The starting design was a minibinder of 86 residues, folded into three helices and set against a largely helical surface of the UDP-glycosyltransferase 89B1-like protein of Juglans regia. All structures and outcomes described here came from computation, and none was measured in an assay.

The target sequence was: MANITNPATKTNSVFQANKKEDKLAIERQLSWLDARPDNSVVYVCFGSRAVLTQRQMDVLTAALEQSGVQFVLCVRVLRKDEQQQANADHGVIPDGFEDHMEGRGFVIRGWAPQVTILSHQAVGVFVTHCGWNSVLEGITAGVVMLTWPMGADQYWNAKLLVDELGVAIRACEGTHSIPKSDELARLLAISVDETRPERLLARELSAAAVSAVNGGSSYTNLDEFIKQLGDLGK

The starting binder sequence was: MSDESSRSKRRNIVIMEIILHIVMRRLFRKFLEDEDIDEEEKERIIKILEKAIDFLDERAKNPEHKDFFENLKDEYKGMLEEVKEH

Here is the predicted structure of the unmutated complex.
């Protein structure tokens, strides 16, 4: 099939599941998404290493509630040795949040099939720390990104998405940053708006990337492409 | 040359770099998933990864962006080692 990574065929990338329980979990997540309008769901994930402080988590969950958006929220499950570290502030989802959000939000604890979720037609927005892998996955999926860089190269990656590519909206910035919940809620709500200019640019960039992936199995094309990049950068 | 012309050229270069990285990650994943890769195809992948690493070395000479390109280069070196061991 020529459209294996096309946004229109996003829901069929589940080959990474190799256990019965993983397949059932993925199927439940996809079934929940299937019932959502196109581009209406905000996917929230800060990568495999980041752990939000309790204040950050409180503001995030309050903003998700206040915004009225539909969402998938990924939270990291800490290992026992990490939980016992005295200096760590490990935010947990507030009591009652999941019950209160029943039907509007879906919480994933631990591993999430991020590419599969981002590829689903219901997902239109990705709230991300802007780790490089997540940036590339978001671009490929053609979603609008809300950026919350927290360290390392993420600040540069966020600048690239917002200022150079125009496919993202800046939500917050800094390892210890605490956004106002009402402002984050406002950004969440506008991010799902189908008229946002970032949405057209995200779709165009995704189409270019998917086209390149489909044609880029030719090593000759890649060799020439890298040479062209080297020449342009001089 | 106008600032608008220079900004458009820079944006196009950024887009091309992003697409390169997306294609390289897809190629690498396809390599890991394909049990029938022959030695000739393996060697082609090695050469492309080495060329991409050389490109990132050149980009890392700009101190403003050095850490970013050094991190990407380390990722590609990891891919290269995994391909060689496959």

Helix 1 of the binder supplied most of the interface. Its I18 and I22 lay against the target's L136, its I19 and V23 covered the target's A208, A209, A212 and V213, and its M16 and L20 met the target's F225 and L229. Among the polar residues, binder R11 formed a hydrogen bond to the backbone of target L165, and binder R25 formed one to target N133. Helix 2 ran along the target from Y219 to G230, while helix 3 and the preceding loop rested on the target's W132 and W156.

The first variant combined K47→R and D67→Q and was predicted to be neutral. Neither position, in helix 2 and helix 3 respectively, held a steady contact with the target before or after, so the polar replacements probably had little to act on. Binder E17 lost its contact with target L229 at no apparent cost, and the starting design was retained.

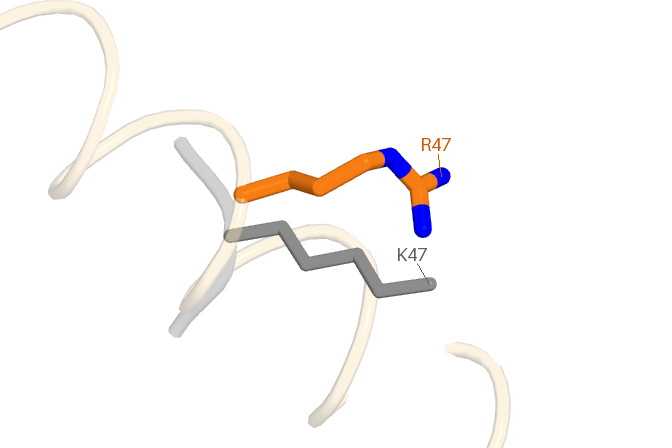
K47→R, with no target residue near enough to draw; in the close-ups, old side chains are gray, new ones orange and target residues blue. Only one of the repeated predictions is pictured each time, with dashes for its possible hydrogen bonds; the text follows the consensus of the predictions, so the two can differ.

With I15→V and M24→Y, computed binding fell sharply. These helix 1 residues had rested on the target's L205 and L222, respectively, and the variant could not be placed on the target with confidence. Valine may have been too short, or tyrosine too bulky, but the effects could not be separated.

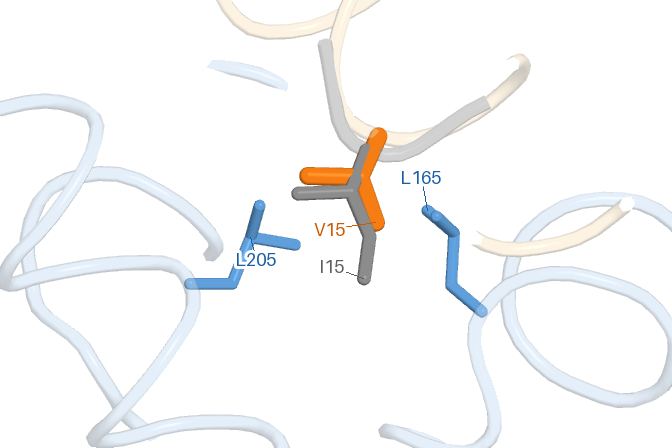
I15→V beside target residues L165 and L205.

E17→K was predicted to destabilize the complex severely. The glutamate in helix 1 had lain against target L229, whereas the lysine variant yielded no reliable binding arrangement. A long, positively charged side chain may have been unwelcome there, although a contact with leucine did not by itself explain why reversing the charge mattered so much.

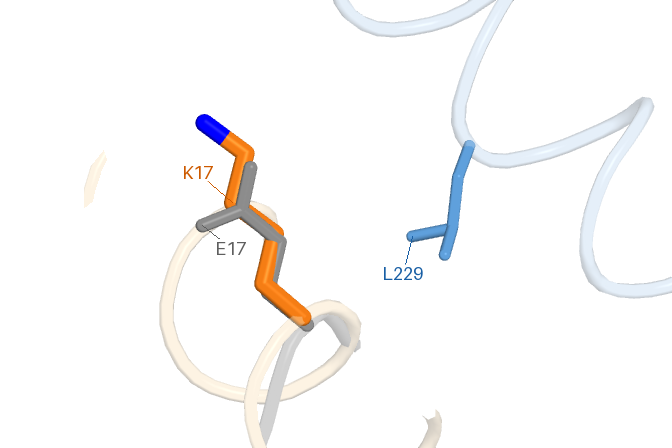
E17→K beside target residue L229.

At the same position, E17→P was predicted to be deleterious, though less drastically. Proline still touched target L229, and new contacts appeared, including a hydrogen bond from binder R59 to that residue's backbone. Along helix 1, however, I13, I18 and I22 lost their contacts with the target's L232, W132 and L136, respectively. Proline cannot donate a backbone hydrogen bond, and it plausibly distorted the main binding helix.

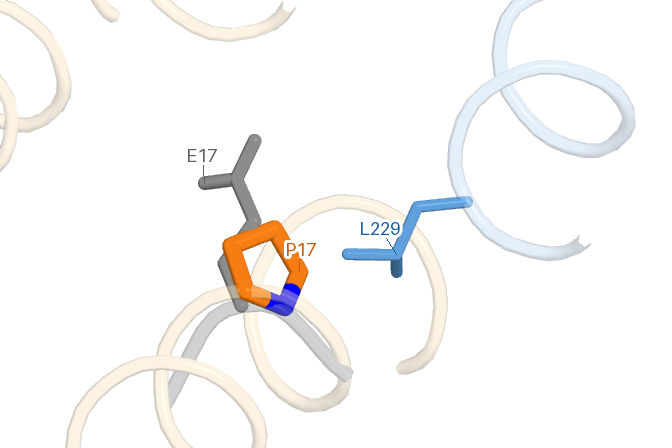
E17→P next to the target's L229.

The variant carrying L20→V and V23→Y was expected to be a far weaker binder than the starting design. In the middle of helix 1, L20 had fitted against the target's F225, I226 and L229, and V23 against its A212, V213 and L222. No dependable model of the complex emerged after the changes. Shortening one side chain while putting a large ring in place of the other probably spoiled a close hydrophobic fit, though either change might have sufficed.

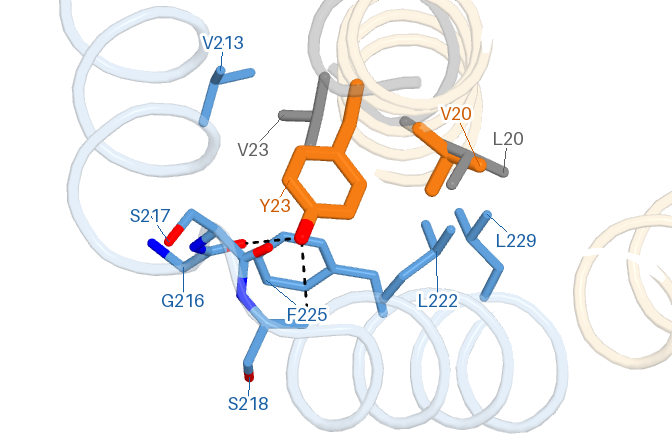
L20→V and V23→Y among target residues including V213, G216, L222, F225 and L229.

Together, V14→I and K47→R were predicted to stabilize the complex. In helix 1, valine had touched the target's L160, E164 and L165; isoleucine kept L160 and E164 but no longer met L165. R47 again made no steady contact and had appeared in an earlier neutral pair, which pointed toward position 14 without isolating it. Isoleucine's extra carbon may have improved the fit, but no added contact accounted for the gain. Both changes were carried forward in what became the best design so far.

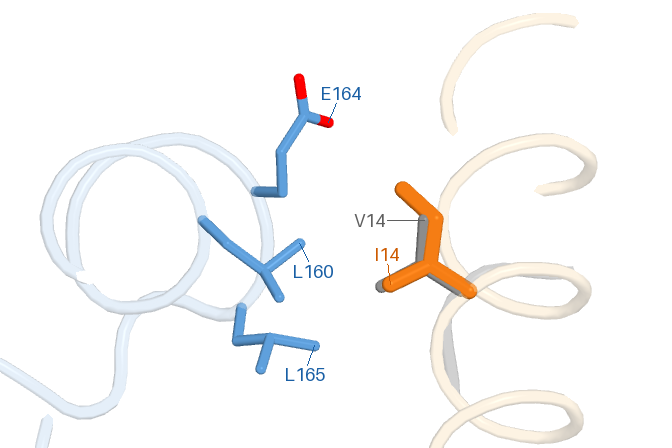
V14→I with target residues L160, E164 and L165.

L27→K left computed binding about level with the best design so far and was not kept. The helix 1 leucine had touched target Y219, whereas lysine touched target L222, and binder L72 gained a contact with target W132. Lysine's long aliphatic stem could presumably stand in for a hydrophobic residue here.

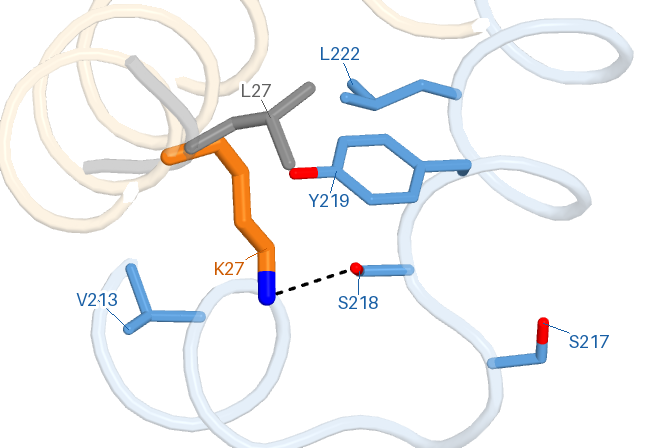
L27→K near target residues V213, Y219 and L222.

R44→Y, in helix 2, was predicted to be neutral and was set aside. Tyrosine preserved arginine's packing against target Y219 and added a hydrogen bond to its backbone. Meanwhile, binder I48 shifted from target Y219 to D223, and binder M24 lost target L222, so gains and losses may have cancelled.

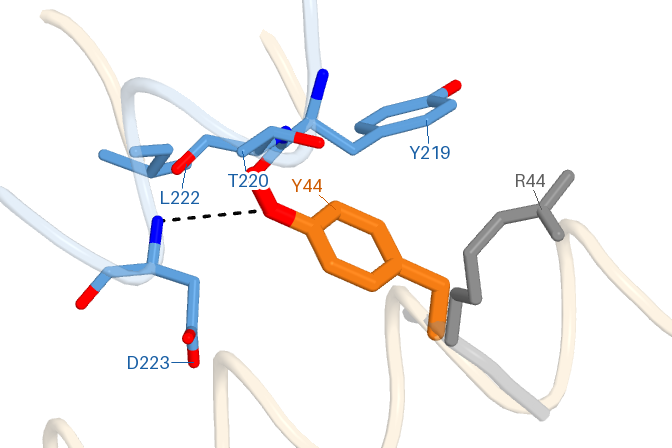
R44→Y with the target's Y219, T220, L222 and D223.

Computed binding went up with E17→S. Where glutamate had lain against target L229, serine only grazed it. Elsewhere, binder K9 gained a hydrogen bond to the backbone of target K234, binder I19 reached target L205 and binder D67 reached target W156, while binder M16, I22 and H65 lost contacts with the target's L232, L136 and W156, respectively. Considered alongside lysine and proline, the result suggested that position 17 favored a small, uncharged residue that left the helical backbone intact. S17 joined I14 and R47 in the best design so far.

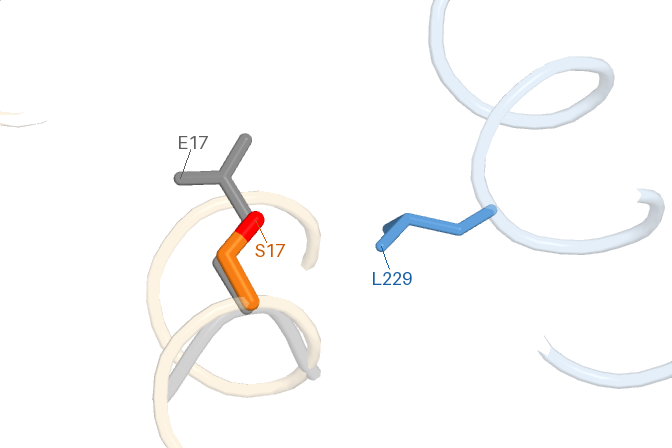
E17→S alongside target residue L229.

The pair N12→V and L20→I made no appreciable difference to predicted binding and was not adopted. Asparagine had lacked a steady contact, and valine merely brushed target L232. Isoleucine retained leucine's partners on the target, F225, I226 and L229, and added L222, suggesting that position 20 could accept a differently branched side chain of the same size.

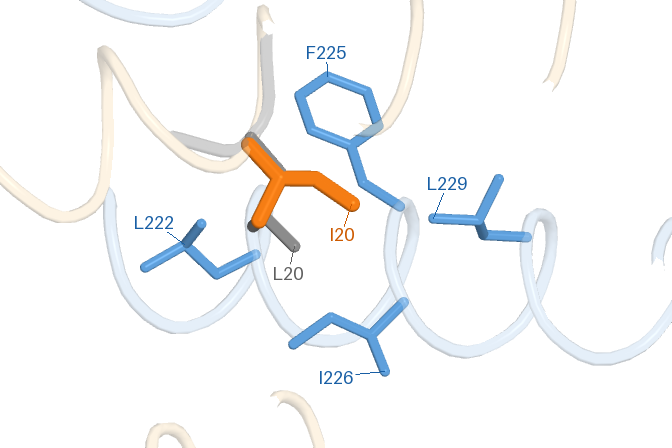
L20→I against target residues L222, F225, I226 and L229.

I45→V with D67→I was also predicted to be neutral, leaving the best design so far unchanged. Valine in helix 2 still met target Y219, and isoleucine in helix 3 rested on target W156 as aspartate had. Binder I22 regained target L136. Offering the tryptophan a hydrophobic neighbor thus brought no evident advantage in this pair.

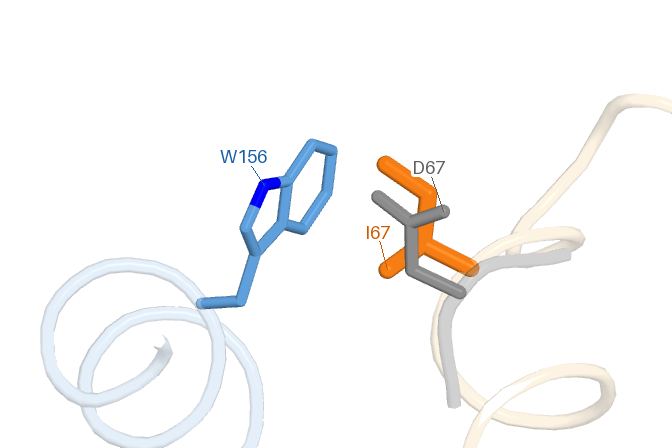
D67→I beside the target's W156.

K9→R, early in helix 1, neither raised nor lowered computed binding appreciably, and lysine was retained. Arginine reproduced the hydrogen bonds to the backbone of the target's L232 and K234, as might be expected of another long, basic side chain. Its predecessor's contact with target G233 disappeared, as did that between binder D67 and target W156.

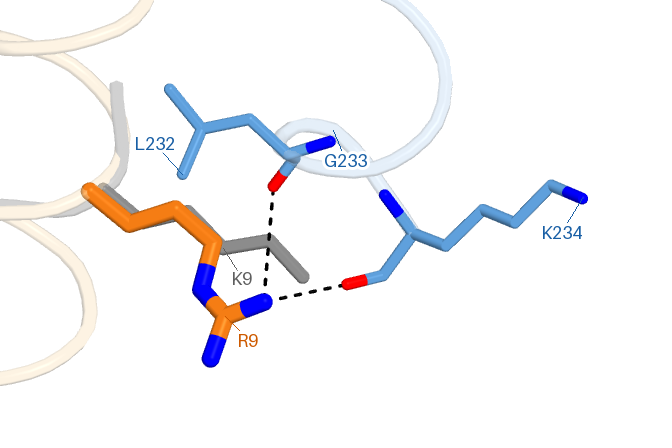
K9→R with target residues L232, G233 and K234.

R11→L was predicted to be strongly deleterious. In the best design so far, this helix 1 arginine formed hydrogen bonds to the backbone of the target's E164 and L165. Leucine, whose side chain cannot form such bonds, only leaned on E164, and binder I14 and I19 lost their contacts with the target's E164 and L205, respectively. The arginine therefore appeared to anchor this part of the helix in a way that hydrophobic contact could not replace.

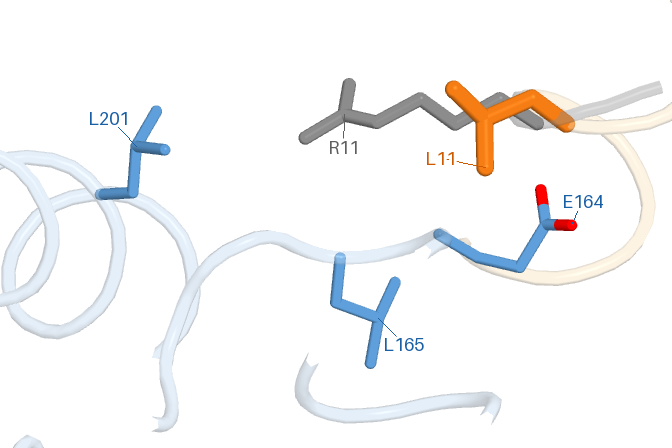
R11→L near target residues E164, L165 and L201.

A variant with K9→L and H65→F was expected to bind about as well as the best design so far and was not taken further. L9 exchanged lysine's hydrogen bonds for packing on the target's L232 and G233. In the loop before helix 3, F65 gave up histidine's hydrogen bond to target E164 but touched both E164 and target W156. Binder D67 and F68 lost the target's W156 and W132, respectively. Unlike the bonds of R11, those at positions 9 and 65 seemed replaceable.

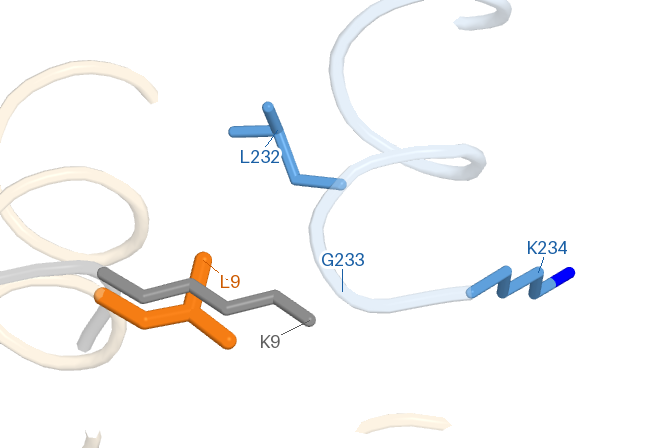
K9→L beside the target's L232, G233 and K234.

Predicted binding was essentially unchanged by I45→F, which was not kept. Phenylalanine lay against target Y219 just as isoleucine had, while binder D67 lost target W156. Since valine had also been accommodated, this helix 2 position appeared to tolerate hydrophobic side chains of quite different sizes.

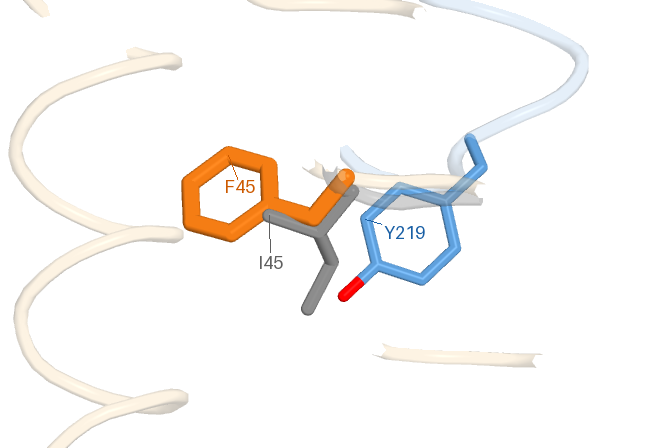
I45→F next to target residue Y219.

M24→Q and R26→E together were predicted to destabilize the complex greatly. In helix 1, methionine had only skimmed target L222, and glutamine skimmed both L222 and target I226. Glutamate kept arginine's contact with target V213 and also met target I4. Binder L72 lost target W132, but binder H21 gained a hydrogen bond to it, and binder I22 and L27 gained packing. The contacts did not explain so large a decline; the charge reversal and the added polarity at position 24 both remained possible causes.

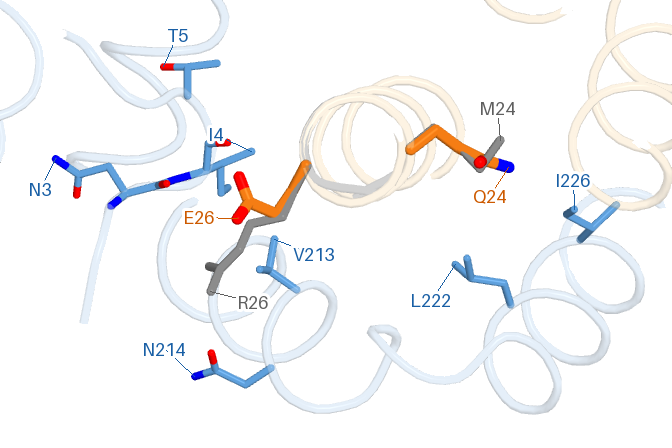
M24→Q and R26→E among target residues including I4, V213, L222 and I226.

Computed binding dropped steeply with R59→L and H65→P. The helix 2 arginine had formed a hydrogen bond to the backbone of target G233, which leucine scarcely reached. Proline in the loop made no steady contact, forfeiting histidine's hydrogen bond and packing with target E164. Because F65 had lacked that bond in a neutral variant, the likelier causes were the loss of R59, the loss of packing at position 65 or a stiffened loop, though none was isolated.

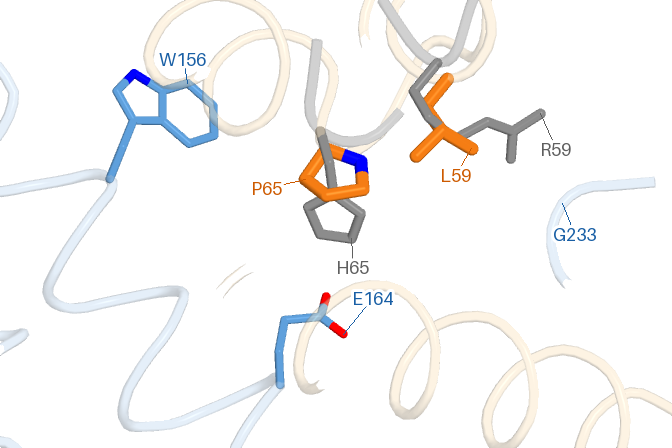
R59→L and H65→P with target residues W156, E164 and G233.

H21→D was predicted to be beneficial and was retained. The helix 1 histidine had rested on the target's W132 and L136, whereas aspartate formed a hydrogen bond to W132, for which a carboxylate and an indole NH are natural partners. Binder I18 and I22 gained contacts with the target's W132 and L136, respectively, while binder I19 and K51 lost the target's L205 and I226. The smaller side chain may have both secured the tryptophan and made room for its hydrophobic neighbors.

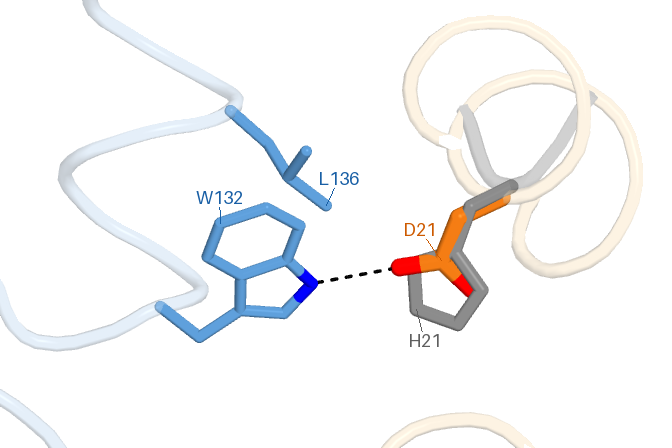
H21→D beside target residues W132 and L136.

The best design overall carried V14→I, E17→S, H21→D and K47→R. It was expected to be a far stronger binder than the starting design, and its interface was modelled with confidence.

Its sequence was: MSDESSRSKRRNIIIMSIILDIVMRRLFRKFLEDEDIDEEEKERIIRILEKAIDFLDERAKNPEHKDFFENLKDEYKGMLEEVKEH

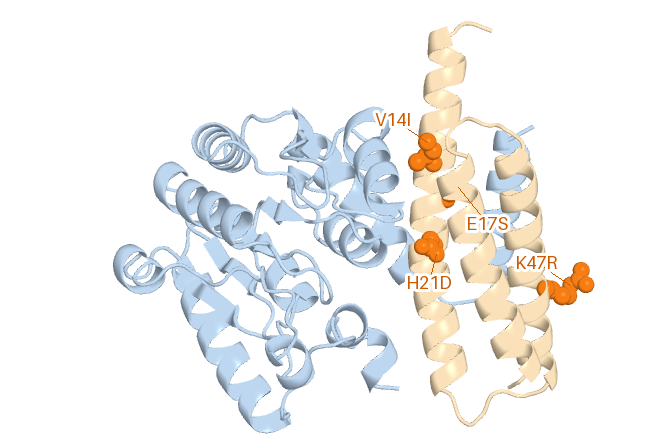
The whole final complex, with the target pale blue, the binder pale orange and side chains that differ from the start as orange spheres.

For this target, the predictions favored an unbroken helix presenting a closely fitted hydrophobic face. Binder I14, I15, M16, I18, I19, L20, I22 and V23 formed that face, covering a target surface that included L136, L160, L205, A208, V213, L222, F225 and L229. Polar residues completed the fit: arginine at binder position 11 for the backbone of target E164 and L165, a small uncharged serine at 17, and aspartate at 21 for target W132. Binder R25 also bonded to target N133, although its importance was never tested. Helix 2 added packing around target Y219, and binder positions 9, 27, 44, 45 and 67 accepted other side chains without predicted gain.

The predictions argued against lysine or proline at binder position 17 and against leucine at 11. They also disfavored paired changes that resized the hydrophobic residues at 15 and 24 or at 20 and 23, that combined glutamine at 24 with glutamate at 26, or that combined leucine at 59 with proline at 65, although the responsible member of each pair remained unknown.